# Substitutions in a nanobody directed at hypoxic response protein 1

A valine on a strand of archaeal hypoxic response protein 1 offered a binder both a hydrophobic side chain and backbone groups available for hydrogen bonding. It lay at the centre of the site modelled here for a 125-residue nanobody. All structures and binding effects described below were computed, and none was measured.

Target sequence: MSGGLARLVKDVMTREVLAVSPSTSVYRTAILMAERGVGSCVILSDEKLVGIVTERDFVRRVLAKGLPPRRTRVEKIMTSPVTVIGENATLEEAIEVMADQNVKRLVVVGDSGVTGIISVSDLIKVMGKTEADLSRLPRIFLARETER

Starting nanobody sequence: EVQLLESGGGLVQPGGSLRLSCAASGRTSSVKEMGWFRQAPGKGREFVATIRLTGGLTYYGDSVKGRFTISRDNSKNTAYLQMNSLRAEDTAVYYCAAGERYTYGTLMNGNADYWGQGTQVTVSS

This is the structural model for those sequences.
Amino acid sequence: MSGGLARLVKDVMTREVLAVSPSTSVYRTAILMAERGVGSCVILSDEKLVGIVTERDFVRRVLAKGLPPRRTRVEKIMTSPVTVIGENATLEEAIEVMADQNVKRLVVVGDSGVTGIISVSDLIKVMGKTEADLSRLPRIFLARETER
Amino acid sequence: EVQLLESGGGLVQPGGSLRLSCAASGRTSSVKEMGWFRQAPGKGREFVATIRLTGGLTYYGDSVKGRFTISRDNSKNTAYLQMNSLRAEDTAVYYCAAGERYTYGTLMNGNADYWGQGTQVTVSS
Repeated sequence: MSGGLARLVKDVMTREVLAVSPSTSVYRTAILMAERGVGSCVILSDEKLVGIVTERDFVRRVLAKGLPPRRTRVEKIMTSPVTVIGENATLEEAIEVMADQNVKRLVVVGDSGVTGIISVSDLIKVMGKTEADLSRLPRIFLARETER
Repeated sequence: EVQLLESGGGLVQPGGSLRLSCAASGRTSSVKEMGWFRQAPGKGREFVATIRLTGGLTYYGDSVKGRFTISRDNSKNTAYLQMNSLRAEDTAVYYCAAGERYTYGTLMNGNADYWGQGTQVTVSS
């Protein structure tokens, strides 16, 4: 079957990646993320990947801390350095990195820099369509909700 | 702790080849990326190559791209640097380096968690 080829990160990843500069305000970053319908945004400085922010970071690091979104630069609350994976890695390798580094998404890099983002949601969609198929995923992908 | 031991250095004629090895020992499960730097007499330390132990993502310095190939054998916790088409300017002490993170640019920029003691490579007629 043609589907017997190993699936690669580049075959599953989200290719449209929103990027902003480190000096962009949290407010403007949130507007761009909302307009694009994305849950994360990378930060590039001189075309180099320097950080990532997520919607959860805005809740935890901005709103919960009482910081003013219009006057807070994204670089002040971004995650840095960024955990990455190559676009030619296998999905199994992406799962391994996510579990080892305790992250639910990876920025994907290729020859020309950032080429995508791959998330647990992307992996779940590809690997299974039922709750029974989810039992094959690493415990970290399924256990985070019990830690509240 | 992790210890890195380089081997495979030596004297070689221009145009020749050498293969360096770097074996990691100790708490090797923490090692996620390995690489090579080099330092010629009177020069600063220069990035040569890195490889991720998971996913195999590689980076090369501009001066060695196309001539050197980095690889790994995860079962032996070992990284290799195949150096082909060697030139006099490749003469240097080559240092193995290792990092504990899968983060962009960290090891390549010299932010290593562990360093080896170095192995001499001399390219001379």

Residues were numbered sequentially along each chain, without an antibody numbering scheme. The central valine, V84, was flanked by a loop (P81, V82), strand residues (L49, G86, V109) and a largely acidic helix (E93, E96, V97, D100, Q101). The nanobody met these with K32 in CDR1, R52, T54 and L57 in CDR2, and R101 to Y104 in CDR3. Each variant was compared with its parent sequence, the best design up to that point.

## T54S/T103A

In simulations of the complex, the T54S/T103A variant was predicted to bind far less favorably than the parent sequence. Binder T54 had packed against target E93, E96 and V97 and hydrogen-bonded to E96, while T103 had rested on P81 and V82. Both substitutions trimmed a small side chain, possibly loosening the fit, but the variant could not be placed reliably and their effects were inseparable.

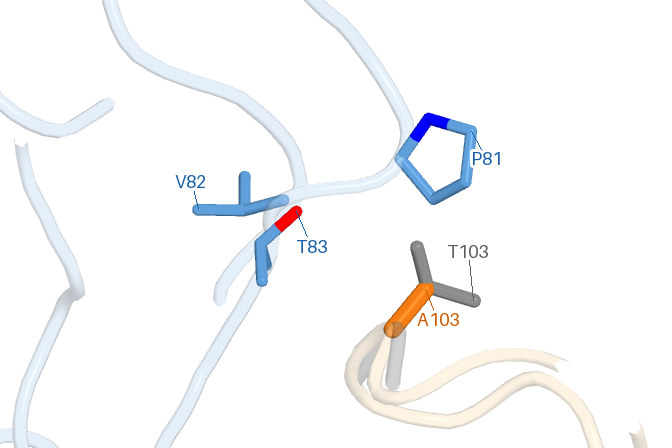
T103A beside target P81, V82 and T83, with the old side chain in gray, the new one in orange and target residues in blue. Each close-up shows one of several predicted models, with close polar atoms joined by dashes; the text counts only contacts that most of the models share.

## Y102L/T106I

As long as Y102L/T106I was included, the binder was predicted to underperform the parent sequence by a wide margin. Binder Y102 had paired its backbone with target V84 and packed on V97 and Q101, whereas T106 only grazed P81. No dependable pose emerged. Loss of the aromatic ring was a plausible cause, although T106I could have contributed.

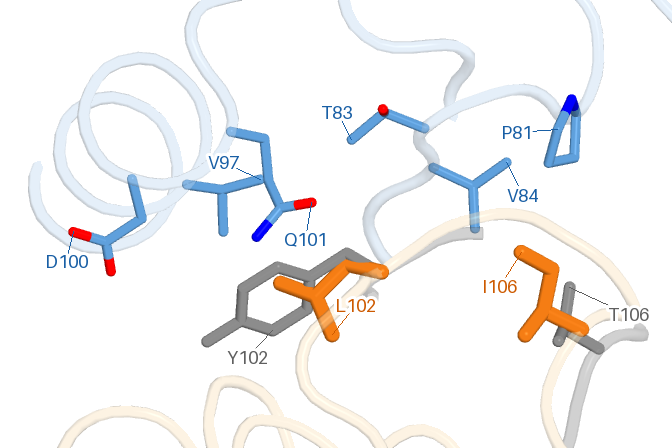
Y102L/T106I near target P81, V84, V97 and Q101.

## L57V

Binding was computed for L57V, which hurt it severely and left the binding mode uncertain. Binder L57 had lain against target G86 and V109. Because glycine has no side chain, a partner must reach toward its backbone, and the shorter valine may have been unable to do so.

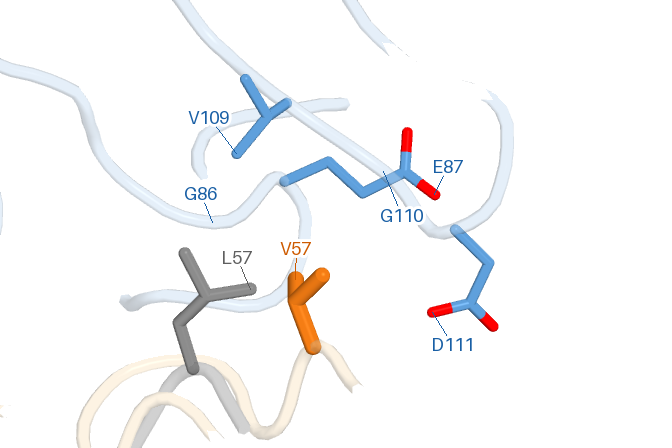
L57V near target G86 and V109.

## E100G

The main finding for E100G was that it strengthened the predicted interaction. Glutamate and glycine alike only brushed target Q101. Elsewhere, binder T54 lost its hydrogen bond to E96, R101 its hydrogen bond to Q101, and Y104 its packing on V109, so the contacts did not explain the gain. Removing a negative charge near an acidic helix, or freeing the CDR3 backbone, may have helped. This variant became the parent sequence.

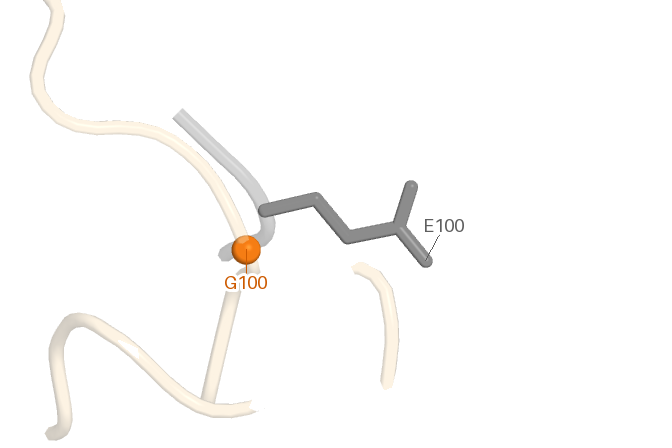
E100G, with no target residue close enough to be drawn.

## K32R

When the binder took on K32R, its predicted engagement with the target was greatly impaired. Binder K32 had formed a salt bridge with target D100. Arginine retained the charge, yet gave no credible pose, suggesting that its longer side chain and broad guanidinium group did not suit the space.

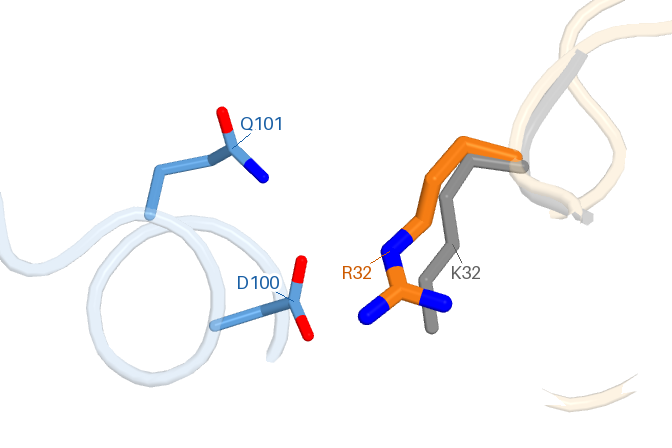
K32R laid onto the earlier design's pose, near target D100 and Q101.

## T54D/Y59N

The T54D/Y59N variant was modelled as binding much less favorably than the parent sequence, with no well-defined placement. Binder T54 had packed on target E93 and E96, and Y59 had lightly touched V84 and V109. An aspartate beside these glutamates would be expected to repel them, though Y59N was not assessed alone.

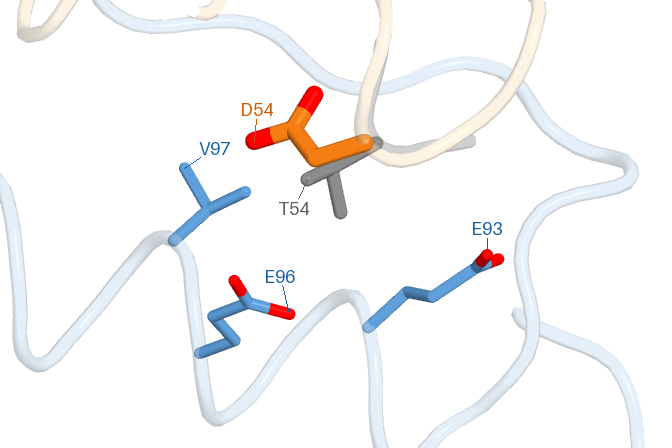
T54D laid onto the earlier design's pose, near target E93, E96 and V97.

## T103S

With T103S included, the binder was expected to fall far short of the parent sequence. Serine kept the hydroxyl of binder T103 but lacked its methyl group, and no reliable complex was obtained. That methyl may have supported the packing on target P81 and V82, or the local backbone shape.

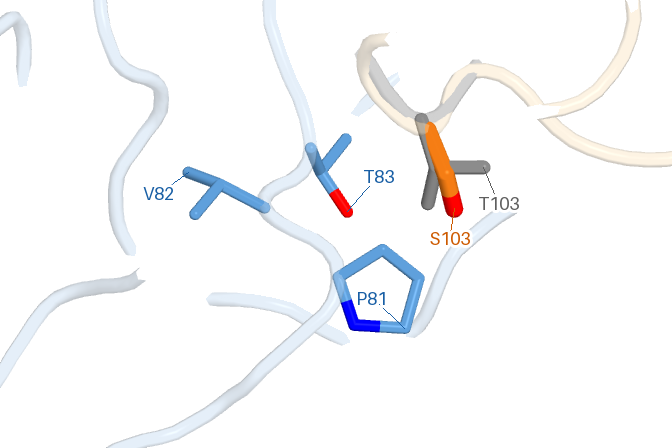
T103S beside target P81, V82 and T83.

## T103I

Binding was evaluated for T103I, which sharply reduced it in the model and left the pose unresolved. Isoleucine preserved the branching of binder T103, but added bulk and removed the hydroxyl. Together with the serine result, this suggested that the position facing target P81 and V82 required both the size and the polarity of threonine.

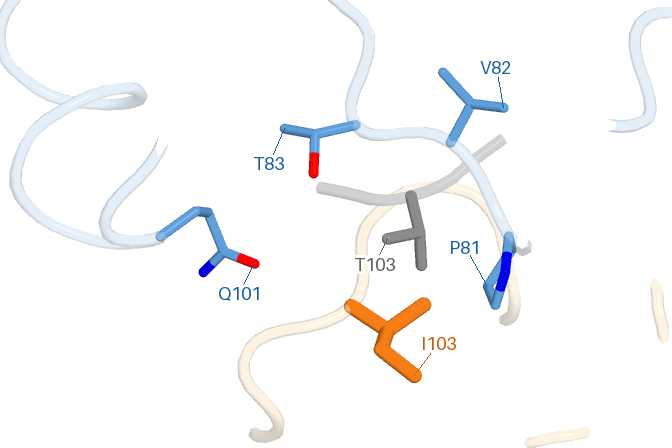
T103I laid onto the earlier design's pose, near target P81, V82, T83 and Q101.

## L57Y/T103W

The effect of L57Y/T103W was a pronounced weakening of the predicted interaction. Large rings replaced binder L57, against target G86 and V109, and T103, against P81 and V82. Crowding at either position could explain why no convincing arrangement was found.

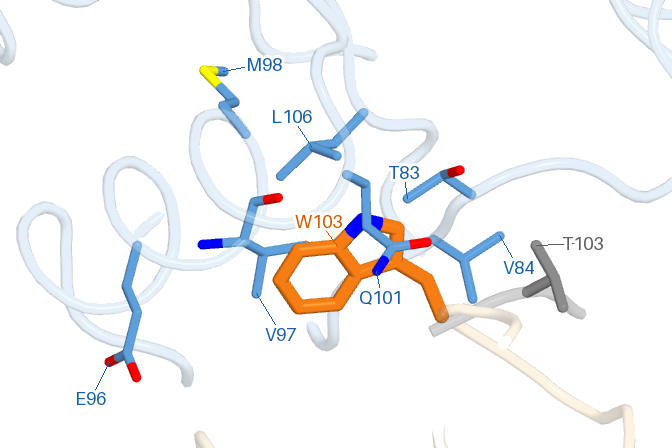
T103W laid onto the earlier design's pose, near target T83, V84, V97 and Q101.

## G100W/Y104F

Once the binder carried G100W/Y104F, its modelled engagement was strongly impaired and its placement uncertain. Binder G100 had scarcely reached target Q101, while Y104 had packed on L49 and V84 and paired its backbone with V82. Tryptophan may have constrained CDR3, or the tyrosine hydroxyl may have mattered; the pair could not distinguish these explanations.

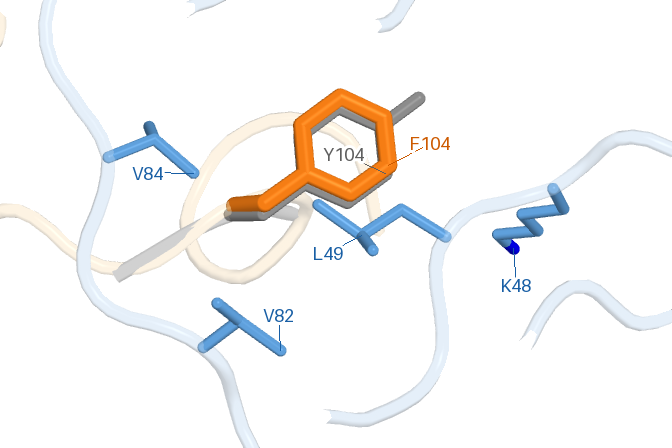
Y104F near target K48, L49, V82 and V84.

## Y102F

In simulations, the Y102F variant was predicted to bind less favorably than the parent sequence. Binder F102 kept the backbone hydrogen bond to target V84 and the packing on V97 and Q101, and added packing on D100. The contacts therefore did not account for the decline, although a hydroxyl might better suit the polar surroundings of D100 and Q101.

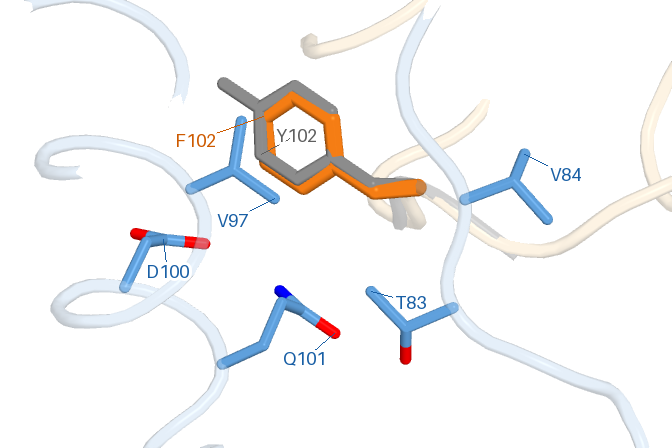
Y102F near target V84, V97, D100 and Q101.

## R101N/T103S

As long as R101N/T103S was present, the binder was predicted to trail the parent sequence considerably. Binder position 101 remained only marginally in touch with target Q101, while S103 kept the packing on P81 but lost that on V82. This offered a possible reason for the poor showing of T103S alone, without excluding an effect of R101N.

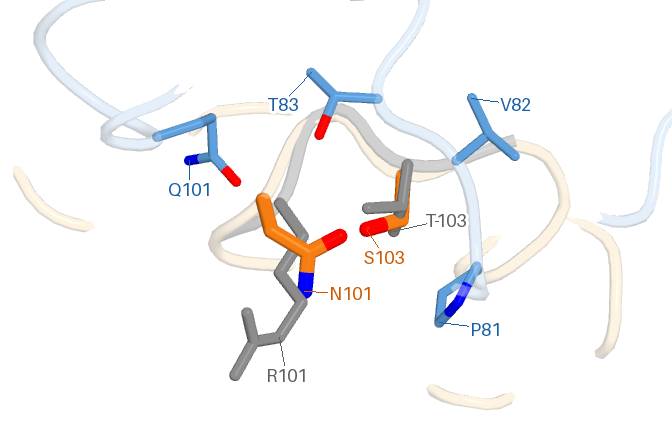
R101N/T103S near target P81, V82, T83 and Q101.

## R52M

Binding was computed for R52M, which helped it. Binder R52 had hydrogen-bonded to the backbone of target V84, whereas methionine packed against that residue. A flexible, nonpolar side chain may have suited the valine better while avoiding the cost of partly burying a charge. The parent sequence now carried R52M/E100G.

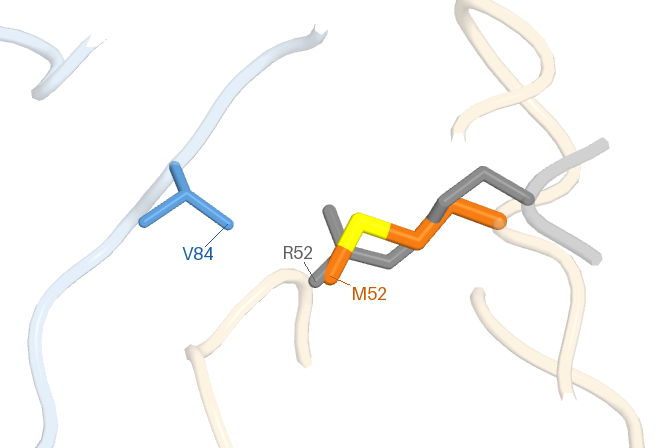
R52M beside target V84.

## Y104L

The main consequence of Y104L was a far weaker predicted interaction. Binder L104 still packed on target V84, but lost the contact with L49 and the backbone hydrogen bond to V82. Packing also disappeared between binder K32 and D100, M52 and V84, and T54 and E96, although Y102 gained packing and a hydrogen bond with D100. These scattered changes suggested that the ring at 104 helped to seat the whole nanobody.

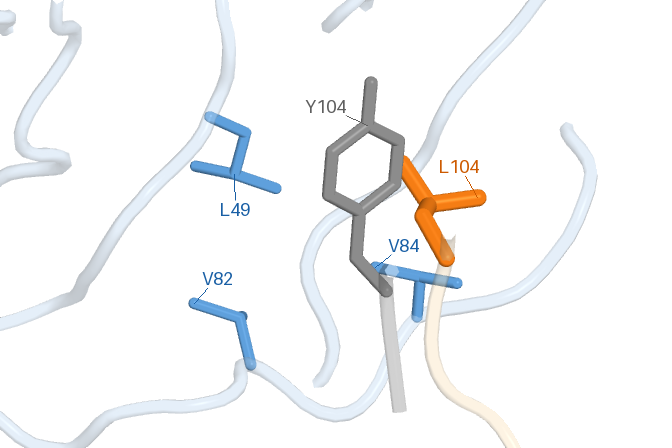
Y104L near target L49, V82 and V84.

## T54R/Y59F

When the binder took on T54R/Y59F, its predicted engagement was enhanced. In the parent sequence, binder T54 had again been hydrogen-bonded to target E96 and packed on E93, E96 and V97. R54 instead formed a salt bridge with E96 while still packing on V97, and F59 made no consistent contact where tyrosine had skimmed V84 and V109. Charge complementarity was a likely explanation, though neither substitution was isolated. Both were carried forward.

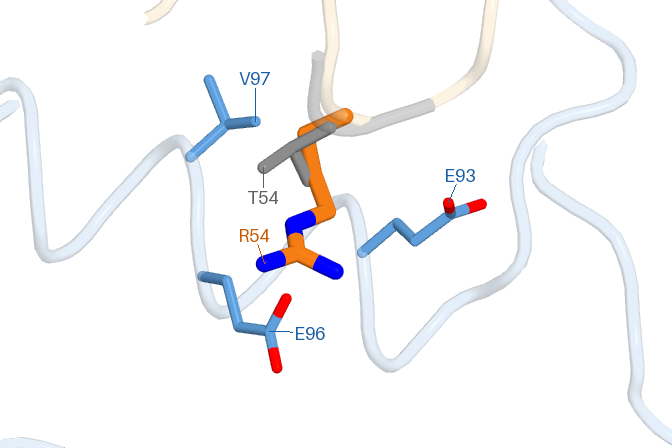
T54R near target E93, E96 and V97.

## K32Y/Y102I

The K32Y/Y102I variant was predicted to bind far less favorably than the parent sequence and adopted no trustworthy pose. Tyrosine could not reproduce the salt bridge between binder K32 and target D100. Isoleucine removed the ring of Y102, a residue that had packed on V97 and Q101 and hydrogen-bonded through its backbone to V84 and Q101. Either change could have been responsible.

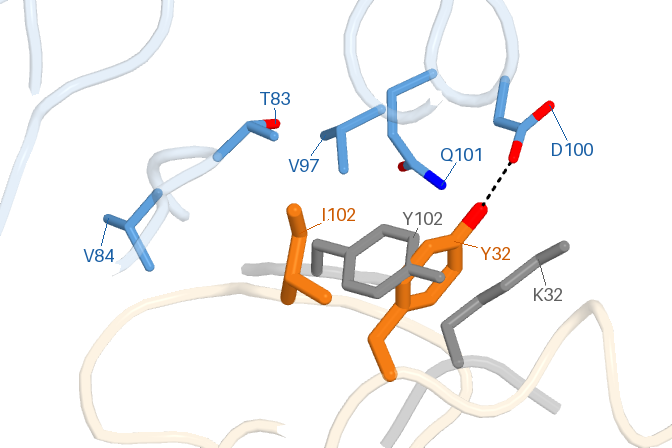
K32Y/Y102I near target V84, V97, D100 and Q101.

## The resulting design and the preferences of the site

The best design carried R52M/T54R/Y59F/E100G. It was predicted to bind far better than the starting nanobody, and its interface was modelled with confidence.

Final nanobody sequence: EVQLLESGGGLVQPGGSLRLSCAASGRTSSVKEMGWFRQAPGKGREFVATIMLRGGLTFYGDSVKGRFTISRDNSKNTAYLQMNSLRAEDTAVYYCAAGGRYTYGTLMNGNADYWGQGTQVTVSS

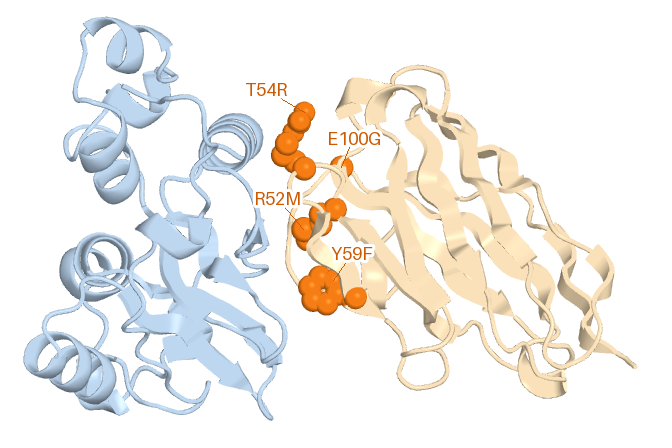
The whole final complex, with the target in pale blue, the binder in pale orange and side chains that differ from the start as orange spheres.

The predictions favored a CDR3 that paired its backbone with target V82 and V84 and retained three particular side chains: Y102 against V97 and Q101, T103 against P81 and V82, and Y104 against L49 and V84. Around this core they favored nonpolar packing, with binder M52 on V84 and L57 on G86 and V109. Along the acidic helix they favored positive charge, with binder K32 at D100 and, as part of a double substitution, R54 at E96, while the backbone of G55 hydrogen-bonded to E93. Glycine was preferred to glutamate at binder position 100.

The predictions argued against replacing either CDR3 tyrosine, resizing T103 or L57, and probably against placing acidic side chains near the helix. Even the conservative substitutions K32R, L57V, Y102F and T103S lowered predicted binding, suggesting that this site required a close match of shape as well as chemistry.